Mutating a nanobody against a RelE/ParE family toxin

The target is a type II toxin-antitoxin system RelE/ParE family toxin from Endozoicomonas, possibly a single domain of it.

Target sequence: MKVRLSVAARDDYRKIATYLDEHCPAVTDRILDTLKFNLDRLQDHPMAGNKVGRYRKIQVVGTPYVMYYLLTTSELLVVRIFHEKQKR

Starting nanobody, numbered sequentially along the chain: EVQLVESGGGLVQTGDSLRLSCAASGSIFLYNYLAWFRQAPGKQRELVARVRVSGGINYADFAKVRFTISRDTAKQTVYLQMSSLRPEDTAVYYCAVKISLGLYWGQGTQVTVSS

Computed backbone of the complex, before any changes:
């Protein structure tokens, strides 16, 4: 399954890194590494997320972040990456 | 697969400026940082400068005043502007990208500064 990030998800990733570098610089690399690891795992298990309308939602284990993604026959598109306490 | 190609090296004289470029092929949007390293003959490879995906920049002490790292996100390119070059800056300069636990390297570009 090919995994891609939308423009919005790429911006979410950069904003997460910016927030962490400002507030918790010691953990930034660990969180980013964990996001990448969970994306790789999701590539192998694309159905792991819970359905939310036309999206799927999955907690990024080991972080306070959730990923929203769309699934086609050949592609997984990460649409957003939010903090778990963000409103819908 | 990520491939990095450096360019802009060459033979210059003390006091000259050079601009190094590094272009990435393949997607690097999930990187932790982009960096320049250098390695002089017989010495260990050392960090020159890095720019984090957040935009945060770190310089080695020898580079703080004379070198500037920058990036063009749209072109997936990182630059090193080097000013007031000295013979001790003679080295192979390597572009690098950190993605998760991996550190990926270009082939290097030679910079030689004559007195």

Binding was never measured, and every structure and outcome here is a model's prediction.

Trial 1. Q: Binder S100, in CDR3, rests against target K36. Does S100G improve predicted recognition of the target?
A: Yes, predicted recognition improves, and S100G enters the baseline. The glycine only grazes target D33 and K36, but binder I99 now meets target K36 and binder N32 meets target L32. Removing the side chain probably lets neighboring residues settle closer to the helix.

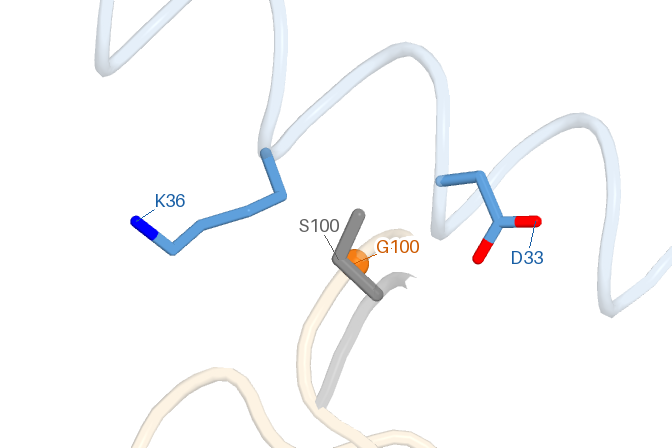
S100G near target D33 and K36, with the old side chain in gray, the new one in orange and target residues in blue. Dashes in these pictures mark polar contacts in a single prediction; some don't hold up in repeat predictions, and the text doesn't count them.

Trial 2. Q: In CDR1, binder F29 touches target L5, and the backbone of binder Y31 hydrogen-bonds to target Y13. Is the F29D/Y31F variant predicted to bind more tightly than the baseline?
A: Yes, it is, and both mutations are carried forward. Binder D29 lies against target R10, F31 keeps the backbone bond, and binder N32 trades its hydrogen bond to target D33 for one to target D29. An acid beside arginine plausibly helps, though neither mutation is tested alone.

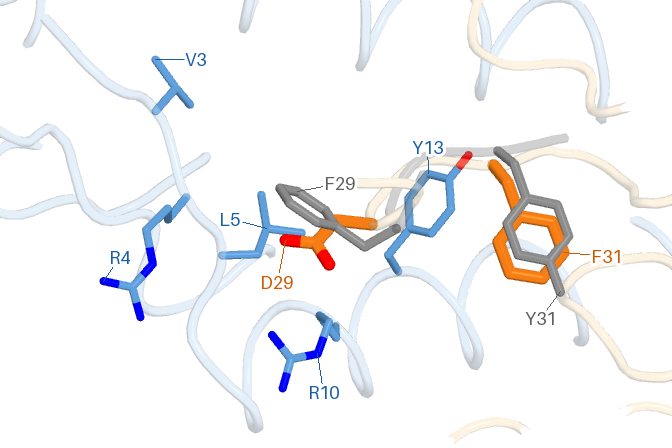
F29D/Y31F with target L5, R10 and Y13.

Trial 3. Q: Binder K98, in CDR3, forms a salt bridge with target D33. Would you expect K98Y to help the binder engage the target?
A: No, it should greatly hinder engagement, so K98 stays. The tyrosine touches target D29 and hydrogen-bonds to target D33, as binder N32 now does too, while binder L30 loses target L39. Neutral hydrogen bonds seem a poor substitute for a positive charge on this acidic patch.

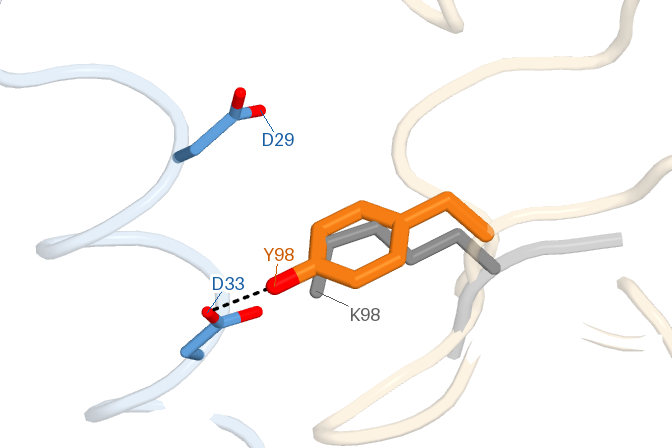
K98Y beside target D29 and D33.

Trial 4. Q: Binder L30, in CDR1, nestles among target L5, Y13, K36 and L39, its backbone bonded to Y13; binder G100 skims target D33 and K36. Does L30S/G100T improve recognition in the model?
A: No, modelled recognition is far worse, and the pair is dropped. No reliable binding arrangement emerges. Serine may leave a greasy pocket empty while threonine crowds the helix, but their effects cannot be separated.

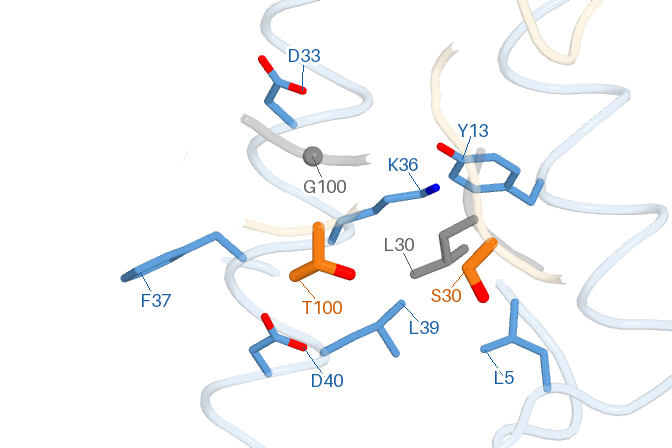
L30S/G100T with target L5, Y13, D33, K36 and L39.

Trial 5. Q: Binder D29 touches target R10, while binder S54, in CDR2, sits against target A17 and T18 and hydrogen-bonds to target D21. Is D29Y/S54A predicted to bind more tightly than the baseline?
A: No, predicted binding is weaker, and the baseline stands. Y29 covers target L5 and R10, and A54 keeps target A17 and T18 but cannot bond to D21. Binder V53 loses target R14, and binder N32 switches from target D29 to D33. Losing either the acid or the hydroxyl could be responsible.

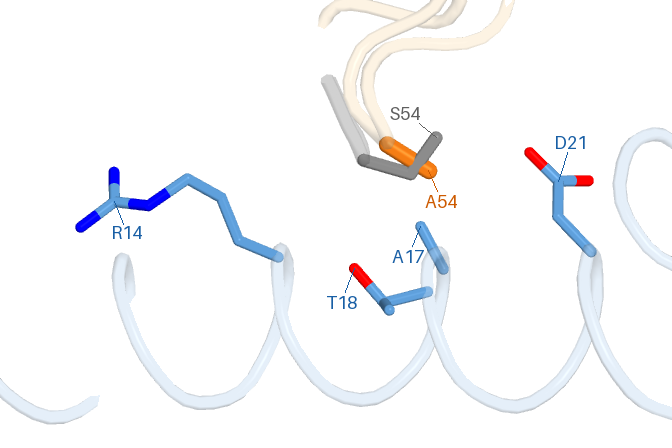
S54A with target R14, A17, T18 and D21.

Trial 6. Q: Binder L30 occupies the pocket between target L5, Y13, K36 and L39, and binder V53, in CDR2, leans on target Y13 and R14. Would you expect L30W/V53M to aid engagement?
A: No, it should hinder engagement severely, and neither mutation is kept. The model cannot place this variant with confidence. Both replacements are larger, so crowding around target Y13 is a plausible cause.

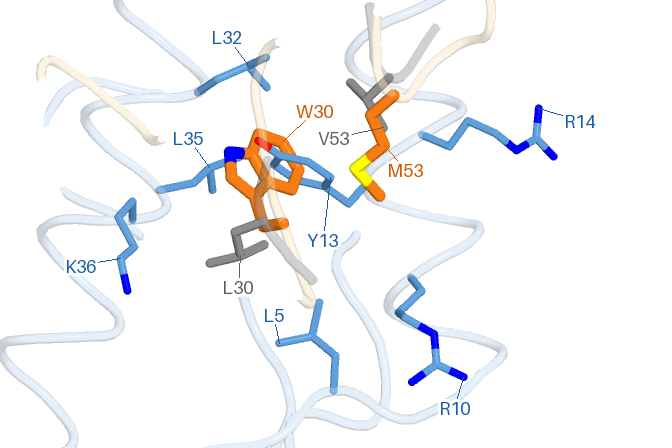
L30W/V53M laid onto the earlier design's pose, with target L5, R10, Y13, R14 and K36.

Trial 7. Q: Binder L30 meets target L5, Y13, K36 and L39 and makes a backbone hydrogen bond to Y13. Does L30G improve predicted recognition?
A: No, predicted recognition worsens sharply, so leucine remains. Glycine preserves the backbone bond but gives up all the packing. This lone mutation suggests that filling the pocket with a nonpolar side chain matters greatly.

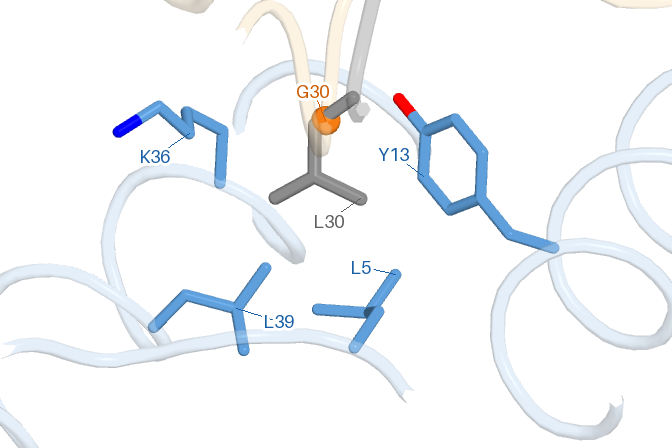
L30G with target L5, Y13, K36 and L39.

Trial 8. Q: Binder F31 bonds through its backbone to target Y13, and binder N32, also in CDR1, hydrogen-bonds to target D29 and touches target L32. Is F31L/N32A computed to bind more tightly than the baseline?
A: No, computed binding is much weaker, and the pair is discarded. L31 retains the backbone bond, but A32 merely brushes target Y13 and L32. Binder R50 gains a salt bridge to target D29, and binder V53 loses target R14. The missing amide is a likely cost, though the ring at 31 may also support the loop.

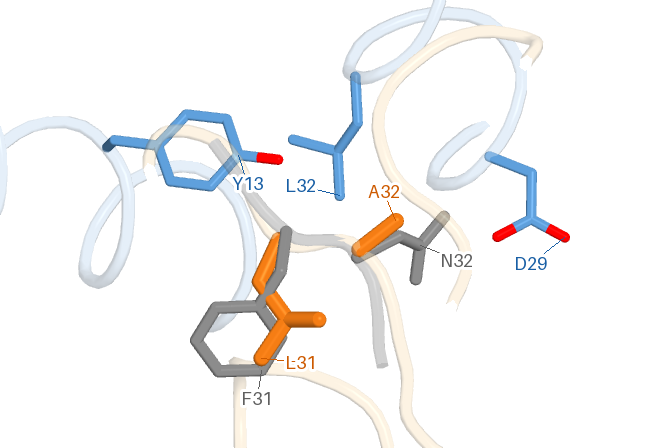
F31L/N32A with target Y13, D29 and L32.

Trial 9. Q: Binder R52, in CDR2, forms salt bridges with target D21 and D29, and binder V53 touches target Y13 and R14. Would you expect R52H/V53W to help engagement?
A: No, it should be a major hindrance, and the baseline is unchanged. The prediction yields no trustworthy complex. Histidine is short and mostly uncharged, a poor match for these acids, and tryptophan may be too bulky; either could explain the result.

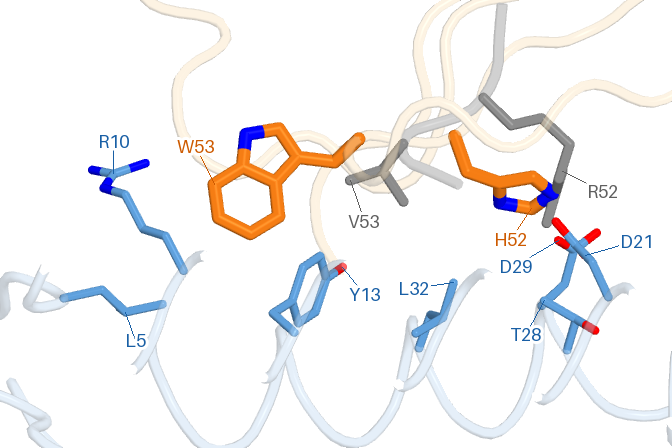
R52H/V53W with target Y13, D21, D29 and L32.

Trial 10. Q: Binder L30 contacts target L5, Y13, K36 and L39, whereas binder G56, in CDR2, has no consistent partner. Does L30M/G56V improve predicted recognition?
A: Yes, predicted recognition improves, and both mutations join the baseline. M30 keeps the leucine's contacts, backbone bond included, and also reaches target L35. V56 just skims target D21, and binder N32 adds a hydrogen bond to target D33. Flexible methionine may fill the pocket more fully, although valine could share the credit.

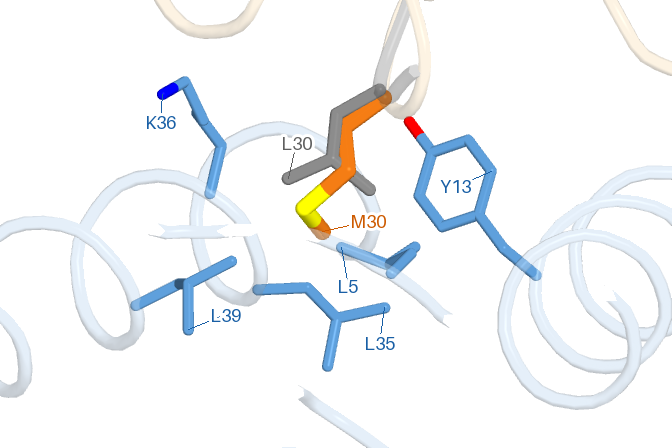
L30M with target L5, Y13, L35, K36 and L39.

Trial 11. Q: Binder G100 makes only glancing contact with target D33 and K36. Is G100L predicted to bind more tightly than the baseline?
A: No, predicted binding is far weaker, so glycine stays. The model finds no dependable way to dock the variant. Together with the gain from S100G, this suggests that the loop passes too near the helix to accommodate bulk.

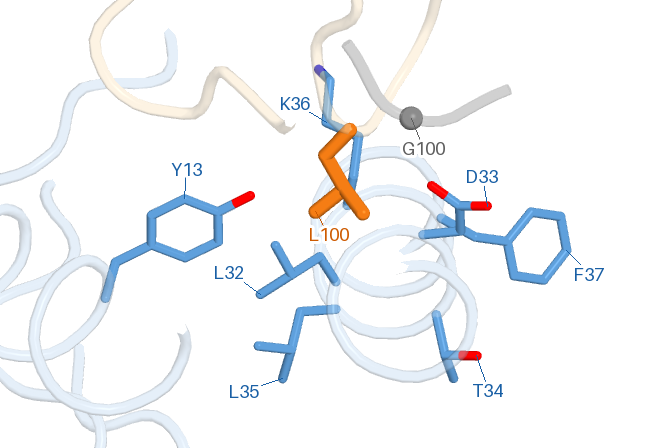
G100L laid onto the earlier design's pose, with target L32, D33, K36 and F37.

Trial 12. Q: Binder R52 bridges target D21 and D29, and binder V53 rests on target Y13 and R14. Would you expect R52K/V53F to help engagement?
A: No, it should hinder engagement considerably, and neither is adopted. K52 pairs only with target D21. F53 keeps the valine's partners, but binder M30 loses target L35 and its backbone bond to target Y13. Lysine apparently cannot span the acids as arginine's broad tip does, and the ring may displace CDR1.

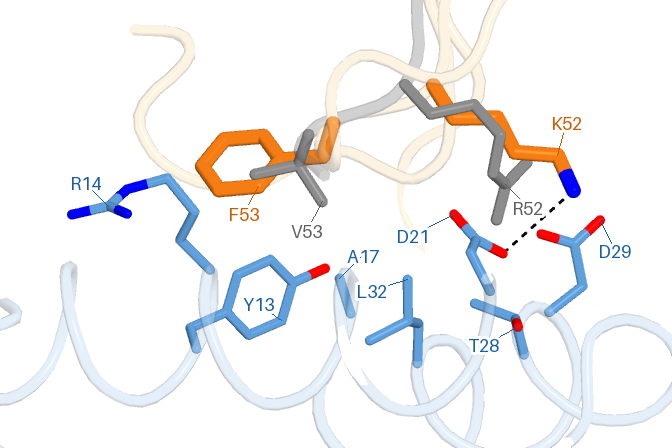
R52K/V53F with target Y13, R14, D21 and D29.

Trial 13. Q: In the current baseline, binder D29 touches target L5 and forms a salt bridge with target R10; binder S54 meets target A17 and T18 and bonds to target D21. Does D29G/S54Y improve modelled recognition?
A: No, modelled recognition deteriorates greatly, and the pair is set aside. G29 has no lasting contact, while Y54 lands on target L5, R10, Y13 and R14. Binder R50 now pairs with target D21, and binder M30 and F31 lose their backbone bonds to target Y13. The binder appears to have shifted, perhaps because tyrosine cannot fit the serine's site.

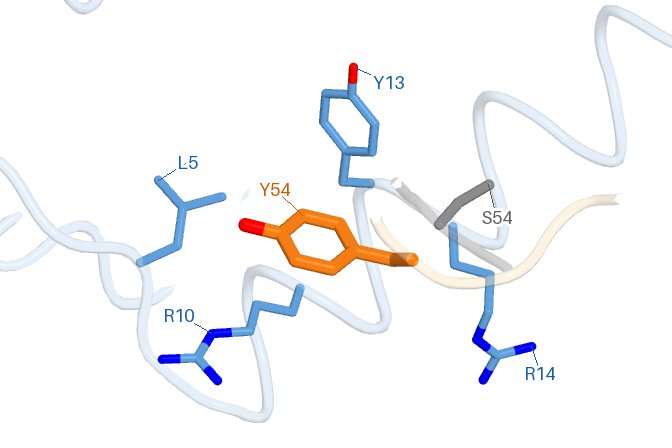
S54Y with target L5, R10, Y13 and R14, the old binder laid onto the new pose.

Trial 14. Q: Binder R52 lies along target D21 and is salt-bridged to it and to target D29. Is R52Y predicted to bind more tightly than the baseline?
A: No, predicted binding is much weaker, so arginine is retained. Tyrosine finds no stable partner, and binder N32 loses its bond to target D33. With just this residue changed, the result points to the charged link between the acids as a mainstay of the interface.

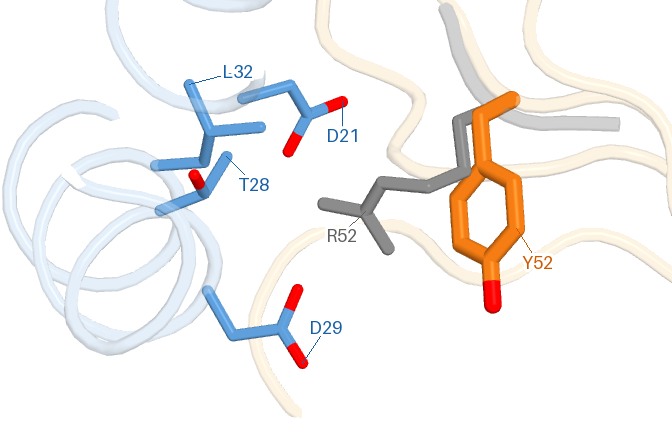
R52Y with target D21, T28, D29 and L32.

Trial 15. Q: Binder D29 touches target L5 and pairs with target R10, and binder S54 contacts target A17, T18 and D21. Would you expect D29F/S54N to help engagement?
A: No, it should hinder engagement, and the baseline holds. F29 touches only target L5. N54 keeps the hydrogen bond to target D21 and adds one to the backbone of target A17, while binder R52 gains target T28. The lost salt bridge may outweigh these gains, or asparagine may carry its own cost.

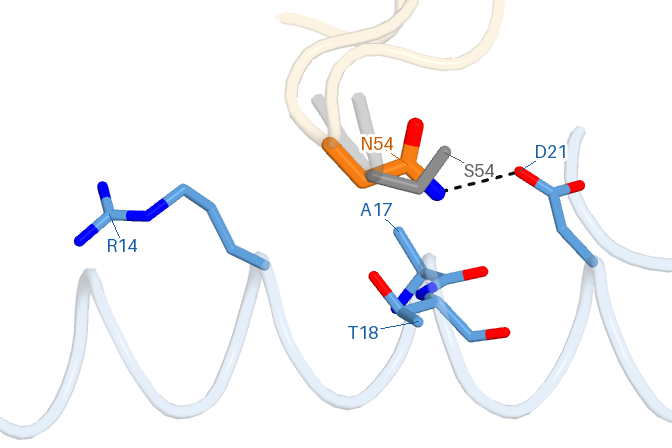
S54N with target R14, A17, T18 and D21.

Trial 16. Q: Binder D29 is salt-bridged to target R10, and binder S54 is hydrogen-bonded to target D21. Does D29E/S54N improve predicted recognition?
A: No, predicted recognition worsens, and neither mutation is kept. E29 preserves the salt bridge and bonds to the backbone of target L5, while N54 again bonds to target A17 and D21. Binder R50 and R52 gain contacts, though binder L101 loses target D33. The contacts do not explain the decline; S54N, shared with the previous trial, is a suspect but is never isolated.

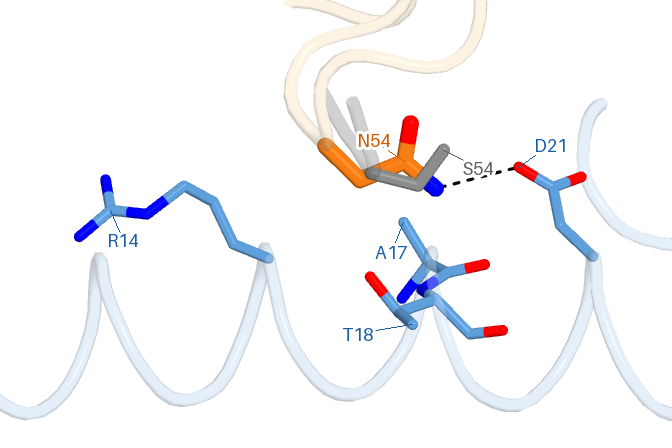
S54N with target R14, A17, T18 and D21.

Trial 17. Q: Binder R52 pairs with target D21 and D29, and binder V53 sits against target Y13 and R14. Is R52K/V53A computed to bind more tightly than the baseline?
A: No, computed binding is far weaker, and the pair is dropped. Lysine again reaches only target D21, and alanine makes just faint contact around target Y13. Binder S54 gains a backbone bond to target T18, but binder N32 loses its bond to target D29. Lysine fares badly beside both a larger and a smaller neighbor, which implicates the loss of arginine without clearing either neighbor.

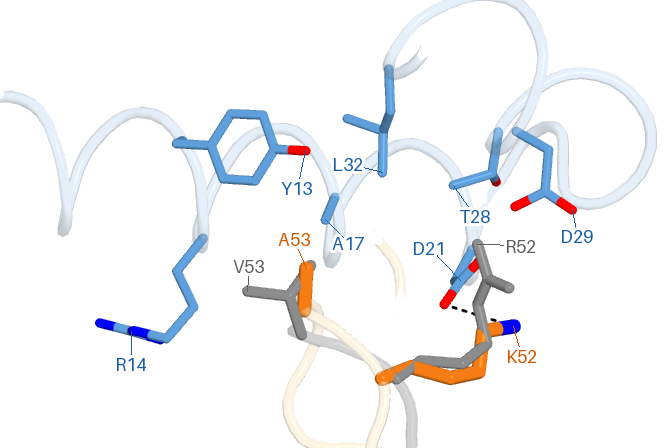
R52K/V53A with target Y13, R14, A17, D21 and D29.

Trial 18. Q: Binder N32 hydrogen-bonds to target D29 and D33 and touches target L32, while binder G100 grazes target D33 and K36. Would you expect N32L/G100S to help engagement?
A: No, it should hinder engagement, so the baseline remains. The new leucine touches target D29 and L32 without hydrogen bonds, and S100 meets target K36. Binder K98 loses its salt bridge, binder I99 loses target K36, and binder M30 loses target L39. Serine may push CDR3 outward, while leucine is a poor partner for acids.

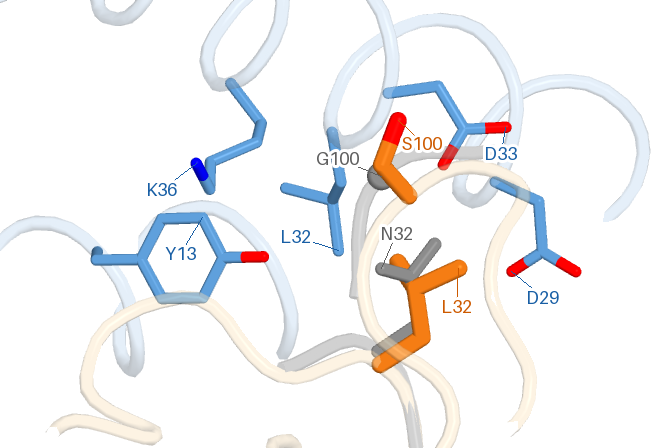
N32L/G100S with target Y13, D29, L32, D33 and K36.

The best design is the baseline reached in trial 10, F29D/L30M/Y31F/G56V/S100G. It is predicted to bind far better than the starting nanobody, with a confidently modelled interface.

Final sequence: EVQLVESGGGLVQTGDSLRLSCAASGSIDMFNYLAWFRQAPGKQRELVARVRVSGVINYADFAKVRFTISRDTAKQTVYLQMSSLRPEDTAVYYCAVKIGLGLYWGQGTQVTVSS

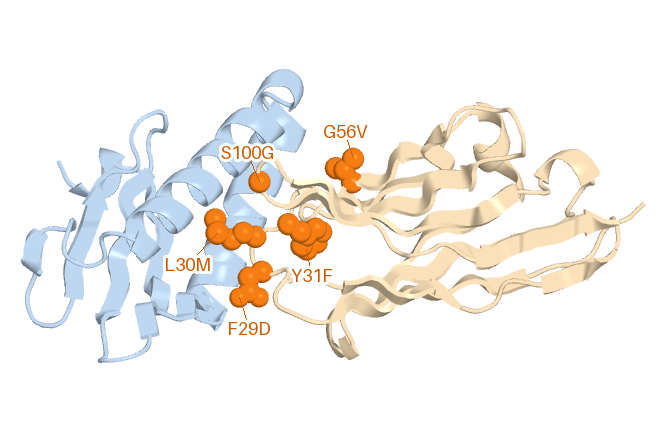
The whole final complex, with the target in pale blue, the binder in pale orange and side chains that differ from the start as orange spheres.

On this largely helical face, the predictions favor a nonpolar anchor beside a set of complementary charges. The anchor is binder position 30, where methionine or leucine fills the pocket around target L5, Y13, K36 and L39, and the backbones of binder 30 and 31 bond to target Y13. The target's acids call for arginine at binder 52 to span target D21 and D29, lysine at binder 98 for target D33, and a hydrogen-bonding asparagine at binder 32. Aspartate at binder 29 appears to suit target R10.

The predictions also favor small residues at close quarters: glycine at binder 100 and, less certainly because they never change alone, valine at 53 and serine at 54. They argue against emptying the anchor pocket, replacing the basic residues at binder 52 and 98 with aromatic rings, or adding bulk at 100, and they give no reason to accept a mutation merely because it adds contacts.